Nanobody mutations against a Nostocales PD-(D/E)XK nuclease family protein

The starting design was a 121-residue nanobody directed at a PD-(D/E)XK nuclease family protein from Nostocales, of which the sequence here may be one domain. All structures and binding effects below were computed, and none was measured. Residues are numbered sequentially along each chain, not by an antibody scheme.

Target: MPPISKTFLHLSQGQLKLFEKCPRQFQYTYLEQLYSPNNQEHEELQNLGSSFHLLMHQQEIGLPVSSFLQADDQLQRWMSNVIEIAPEIVHPNVCDETSRYSEHSRMLQVDDYLLTVIYDLLIVQKNKAQIIDWKTYPKPPNKIYLGQSWQTLLYLYVLAETSHYLPEDICMTYYFVQYLGKPKSINFN

Starting design: QVQLVESGGGLVQPGGSLRLSCAASGISIRGEIMGWYRQAPGKQRELVARSLSGDLTRYADSVKGRFTISRDNDKSTVYLQMNSLKPEDTAVYYCNIVIEYGGTGYYTPSWGQGTQVTVSS

Predicted structure:
């Protein structure tokens, strides 16, 4: 936890999207911490997407995942799609000099704000870094709009400002595991 | 308690040179990201140079080939050698370090107070 006594305003990509659309709702929800009845931080419904992120996290840290796959045909299908499109991500070659961080948080202080990101998977080498994000909804957005999104901009910015990597050595790859029944990836530099 | 103190600024004629120093106390700078930024009146602060190690440096396009960032880890000091100075280089120059508290993923930048560089014809 930070040693600073001041209260910081935490900014995630979701909070930035809310402020852009409706500043009054942003103030109500995050600055004054008043929630609607459907506040997702306390009563988040378990859904298939959340189960898939947990599955990928457990796979990455070496925990058994067979019960997830046996219990749900959709999770099995999505995992097969990931293995098809990104086998080196799911089953990395042990000879690579890489470090991998799953569900990896970073928080960067900027004045009175704390920019907050969670990388589904961060893969780093000496001079290169790759941010991986798993997307489980069926239709990827237009690449240009995705590249201009707060998630893309914030995730790249925070890594560049909190690491020794040069911005040109960082890329972000979105994997859409359900796109039209087939996987698709979209990559940004 | 990290403190950064810049020095070496001043008034210089176009085409001249200055060497800025940034002394860090309270931390080893070995393996840390250090940078120089500048801010001219009415403008946003901009990256000038960044050092990750002796071999990993980055420069703004406007200063590439004229400025050189370097460091002396034993003295906990980072330098900016500025050659072929132009009036548009006039700004307050700030030193910066970005520190992660205890491997927690919480990053806090620390800034010096700045040193004025004025390039005047």
């Amino acid at each position: 936890m930070p040693p600073i006594s001041k209260t910081f305003l935490h900014l995630s990509q979701g909070q930035l999207k809310l402020f852009e659309k409706c500043p009054r709702q942003f103030q109500y929800t995050y600055l004054e911490q008043l929630y609607s009845p459907n506040n997702q931080e306390h009563e988040e419904l378990q859904n298939l997407g959340s189960s898939f992120h947990l599955l990928m996290h457990q796979q990455e840290i070496g925990l058994p995942v067979s019960s997830f796959l046996q219990a749900d045909d959709q999770l099995q299908r999505w995992m097969s799609n990931v293995i098809e499109i990104a086998p080196e991500i799911v089953h990395p070659n042990v000879c690579d000099e890489t470090s991998r961080y799953s569900e990896h948080s970073r928080m960067l202080q900027v004045d009175d704000y704390l920019l907050t990101v969670i990388y589904d998977l961060l893969i780093v080498q000496k001079n290169k870094a790759q941010i991986i994000d798993w997307k489980t909804y069926p239709k990827p957005p237009n690449k240009i709009y995705l590249g201009q999104s707060w998630q893309t901009l914030l995730y790249l910015y925070v890594l560049a400002e909190t690491s020794h990597y040069l911005p040109e050595d960082i890329c972000m790859t979105y994997y859409f595991v359900q796109y039209l029944g087939k996987p698709k990836s979209i990559n940004f530099n | 308690q990290v403190q950064l103190v810049e020095s070496g600024g001043g008034l210089v004629q176009p085409g001249g040179s200055l060497r800025l120093s940034c002394a860090a106390s309270g931390i080893s700078i070995r393996g840390e990201i250090m940078g120089w930024y500048r801010q001219a009146p009415g403008k946003q602060r901009e990256l000038v140079a960044r050092s990750l190690s002796g071999d990993l440096t980055r420069y703004a396009d406007s200063v590439k080939g004229r400025f050189t960032i370097s460091r002396d880890n034993d003295k906990s000091t980072v330098y900016l050698q500025m050659n072929s100075l132009k009036p548009e280089d006039t700004a307050v120059y700030y030193c910066n370090i970005v520190i992660e508290y205890g491997g927690t993923g919480y990053y806090t930048p620390s800034w010096g107070q700045g040193t004025q560089v004025t390039v005047s014809s």

The binder sat on two neighboring patches. Its CDR3 lay along a target strand, with G105 and Y107 making backbone hydrogen bonds to target M107, and Y107 another to Q109. Binder Y106 rested on target M107 and L114, and P109 on Q109. At the other patch, binder I33 in CDR1 and L52 in CDR2 lay against the target loop from S163 to L166, while R50 and R58 formed salt bridges with target E161 and E168. Each design was built on, and compared with, the best so far, called the working design.

The first design carried T57->I in CDR2, and predicted affinity was about the same. The threonine had only grazed target L166, and the isoleucine found no steady partner. Binder L56 and Y101 gained contacts with target H164 and P2, without evident benefit. The mutation was not kept.

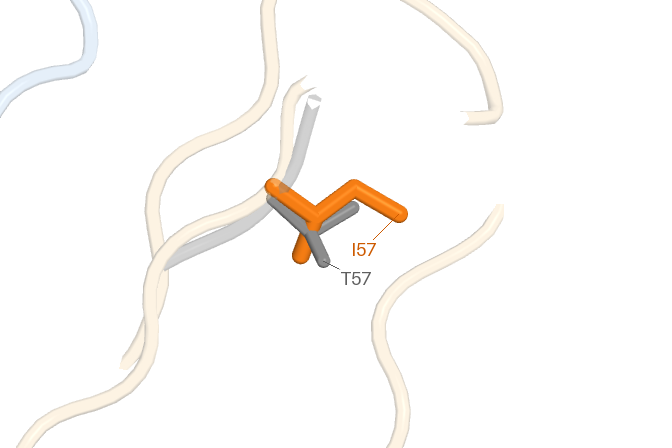
T57->I with the old binder overlaid on the new pose, the old side chain gray and the new one orange; target residues, blue in close-ups, are too distant to appear. Throughout, dashed lines are the polar contacts of just the one model drawn; the discussion ignores those that don't recur across predictions.

Next came Y107->V in CDR3. All told, this variant was predicted to bind far more weakly, and no reliable binding position emerged. The tyrosine had lain against target R106, L108 and T162, spanning the strand and a nearby helix. Valine retains the backbone groups needed for strand pairing, so the missing ring probably explained the loss.

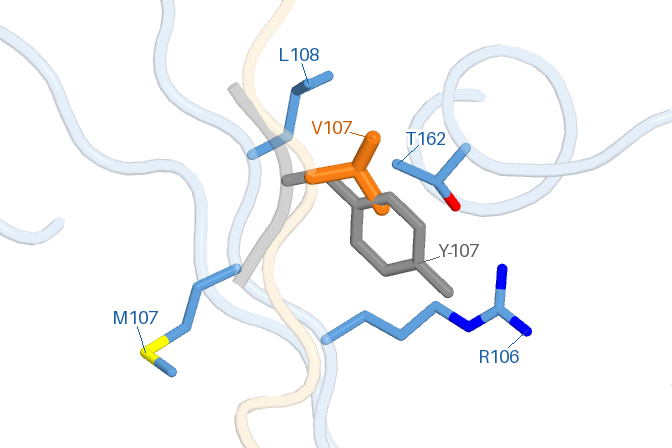
Y107->V overlaid on the earlier pose, with target R106, M107, L108 and T162.

The next design combined E32->N in CDR1 with T57->I. What the pair did, basically, was boost predicted binding. Position 32 had no steady contact before or after, and I57 only brushed target N127. Nearby, binder I33 gained target T162, L56 gained K126, and R50 hydrogen-bonded to the S163 backbone, while L52 lost L166 and R58 lost P167. Since T57->I alone had been neutral, removing a negative charge near an acidic patch may have helped, but E32->N was never tried alone. Both mutations entered the working design.

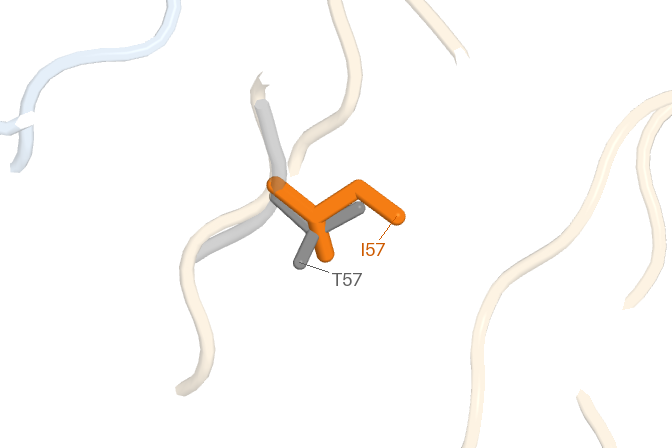
T57->I with the old binder overlaid on the new pose and no target residue near enough to draw.

In silico, T108->S in CDR3 raised affinity for the target. The serine preserved the threonine's hydrogen bond to target Q109 and also settled against that residue, as did binder Y106. Dropping a methyl group while keeping the hydroxyl may have allowed a closer fit. The mutation was carried forward.

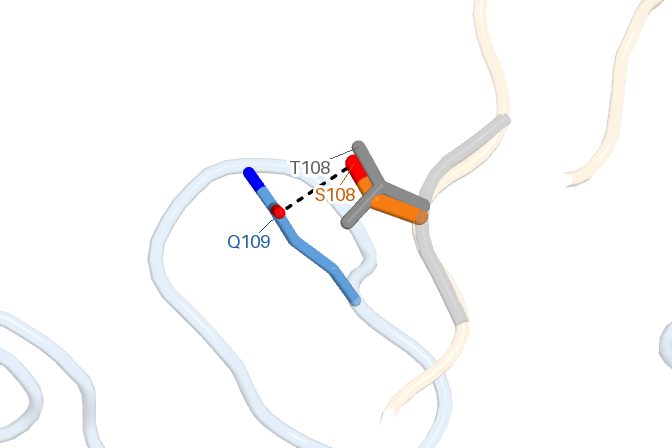
T108->S beside target Q109.

For I33->R in CDR1, our model estimated improved binding. The isoleucine had rested on target T162 and S163. The arginine stayed against S163 and hydrogen-bonded to its backbone, something a hydrocarbon side chain cannot do. Binder R50 traded its own bond to S163 for one to the Y165 backbone and regained the E161 salt bridge. Binder L47 left target L166, and S108 kept only its hydrogen bond to Q109. A long, positive donor apparently suited this acidic patch with its available backbone oxygens, and R33 joined the working design.

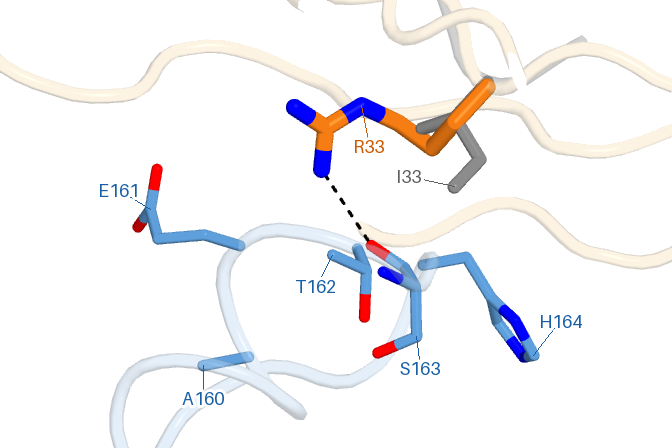
I33->R with target A160 through H164.

Binding was then examined for Y107->N, and the prediction was a large loss relative to the working design, with no dependable placement on the target. Small, polar asparagine presumably could not replace the ring's broad contact with target R106, L108 and T162. The tyrosine stayed.

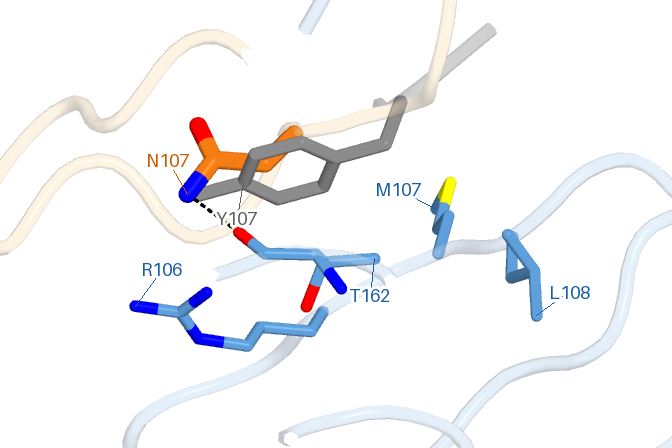
Y107->N with target R106, M107, L108 and T162.

Where L56->Q and G105->Y were made together, predicted affinity fell sharply. In CDR2, the glutamine kept the leucine's contact with target H164 but lost K126. In CDR3, the tyrosine kept the backbone bond to target M107 and added contacts with H104 and R106, while binder Y106 no longer rested on Q109. Added contact did not mean a better design, and the loss could not be assigned to either mutation. Neither was kept.

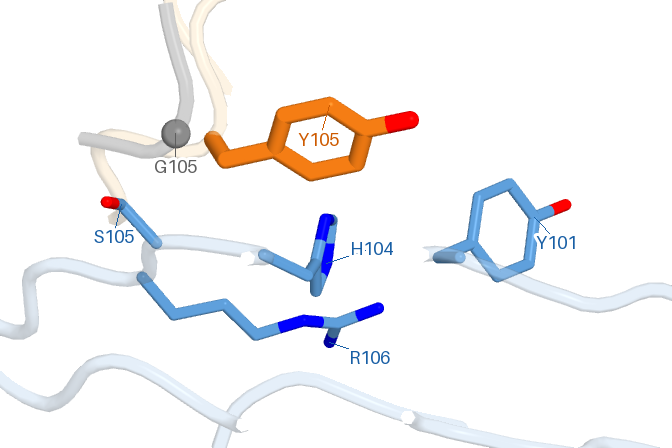
G105->Y with target Y101, H104, S105 and R106.

The following design carried only G105->V. All told, it was predicted to bind much more weakly, and it could not be placed with confidence. Glycine had contributed through its backbone bond to target M107. Its conformational freedom may have helped CDR3 meet the strand, something a branched valine would restrict. The mutation was dropped.

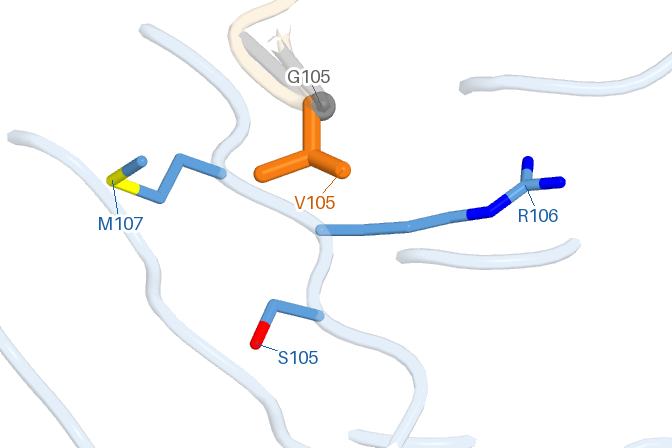
G105->V with target S105, R106 and M107.

L56->I was then paired with Y101->I in CDR3. Their effect, basically, was to reduce predicted binding greatly. Like glutamine before it, I56 held target H164 but lost K126, and I101 gave up the tyrosine's faint contact with target M1. Leucine's shape may have been needed to reach K126, although these modest changes hardly explained so large a drop. Both were discarded.

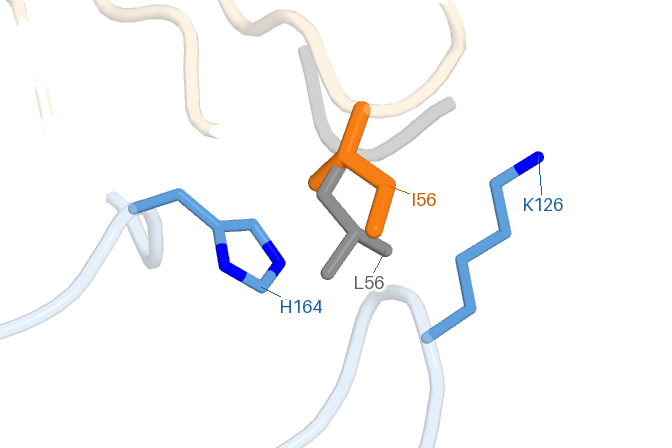
L56->I with target K126 and H164.

In silico, L52->G with L56->R, both in CDR2, lowered affinity steeply. Both leucines had rested on target H164, which the glycine now only skimmed. The arginine left K126 and H164 for L166 and a salt bridge with D169. Binder R33 swapped its bond to target S163 for a salt bridge with E161, and R50 lost A160 and H164. The new charge pairs, and new hydrogen bonds from binder G31 and S53, seemingly could not repay the lost cover around H164. The pair was not kept.

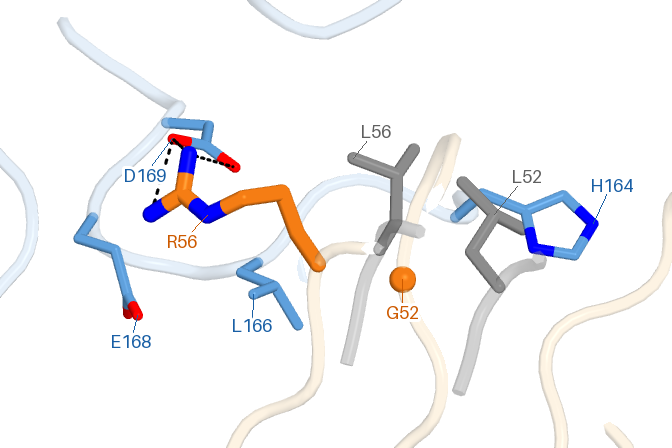
L56->R and L52->G with the old binder overlaid on the new pose, beside target H164, L166, E168 and D169.

For R58->Q with G105->S, our model estimated greatly diminished binding, in a different pose. In the working design, R58 lay against target H164 and L166 and formed a salt bridge with D169. The glutamine instead bonded to the backbone of target E103, while S105 lost the strand pairing and only brushed target I118 and Y155. Both patches had been altered, so either mutation could have been responsible. Neither was retained.

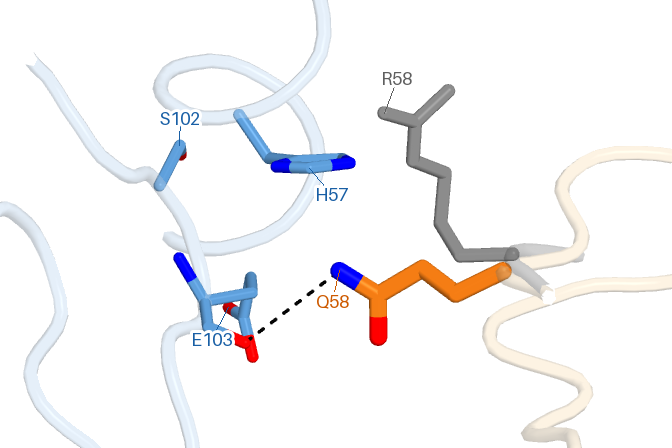
R58->Q with the old binder overlaid on the new pose, beside target H57, S102 and E103.

Binding was next examined for R58->L alone, and the result was a large predicted loss, with no convincing pose. Leucine could offer nonpolar surface to target L166 but no charge to D169. Like the glutamine design, this suggested that arginine's charge and reach mattered. The arginine stayed.

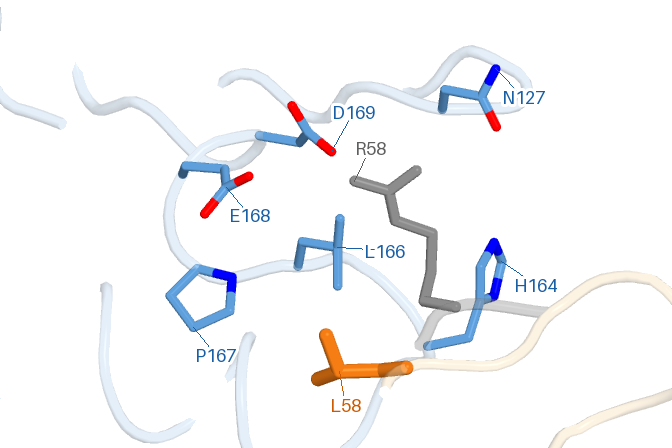
R58->L with target N127, H164 and L166 through D169.

Where V98->L was made in CDR3, predicted affinity dropped a long way. The valine had hardly reached target E161 and T162, whereas the leucine pressed against T162. Binder R33 gained a bond to the E161 backbone but no longer rested on S163, and L56 and Y106 stopped resting on target K126 and Q109, respectively. The extra bulk may have nudged both patches out of place. The mutation was set aside.

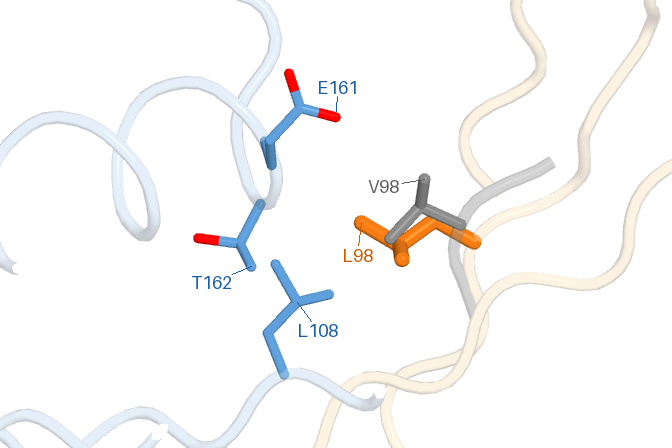
V98->L with target L108, E161 and T162.

Another design combined Y106->E and Y107->T. All told, it was predicted to bind far more weakly and gave no trustworthy pose. Y106 had covered target P2, M107, Q109 and L114, a mostly nonpolar surface likely to suit glutamate poorly. Smaller residues at 107 had already been very costly alone, so the share due to Y106->E remained unknown. Both tyrosines stayed.

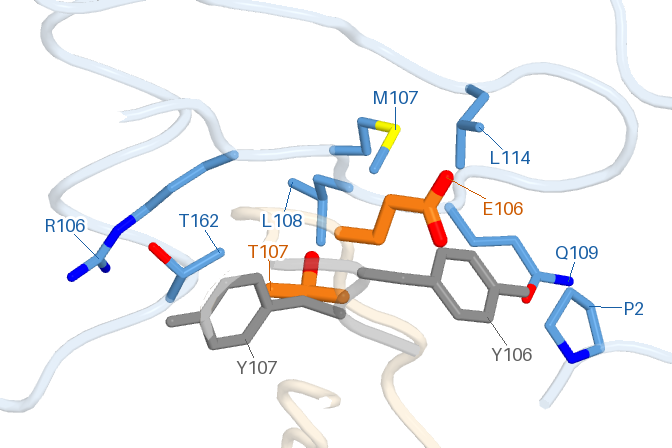
Y106->E and Y107->T overlaid on the earlier pose, with target P2, R106 through Q109, L114 and T162.

R33->I was then combined with G105->V. What this did, basically, was cut predicted binding heavily, leaving the pose uncertain. Restoring isoleucine removed the side chain that bonded to target S163, but G105->V alone had produced a similar outcome, so little was learned about position 33. Neither mutation was kept.

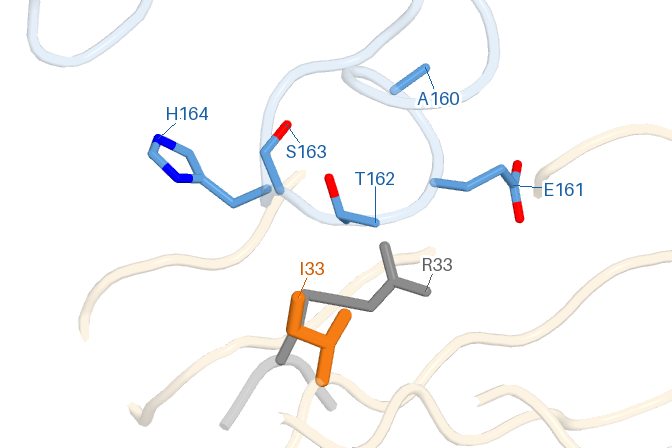
R33->I with target A160 through H164.

The best design overall was the fifth, carrying E32->N, I33->R, T57->I and T108->S. It had a confidently modelled interface and was predicted to bind far better than the start.

Final design: QVQLVESGGGLVQPGGSLRLSCAASGISIRGNRMGWYRQAPGKQRELVARSLSGDLIRYADSVKGRFTISRDNDKSTVYLQMNSLKPEDTAVYYCNIVIEYGGTGYYSPSWGQGTQVTVSS

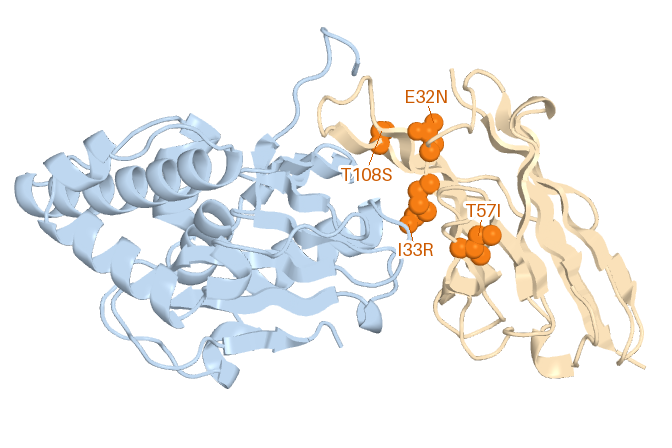
The whole final complex, with the target pale blue, the binder pale orange and side chains that differ from the start as orange spheres.

The predictions favored a binder that held both patches. Along the target strand from R106 to Q109, they favored backbone pairing through binder G105 and Y107, with the ring of Y107 reaching T162, and a small hydroxyl side chain at 108 for Q109. Binder Y106 covered the neighboring nonpolar surface, though it was never changed alone. Around target A160 to D169, they favored arginine at binder positions 33 and 58, alongside the unvaried R50, to meet backbone oxygens and acidic side chains. Leucines at 52 and 56 covered target H164, with support only from paired mutations. The changes to avoid were shrinking Y107, giving position 105 a side chain, enlarging V98 to leucine and removing the charge at 58.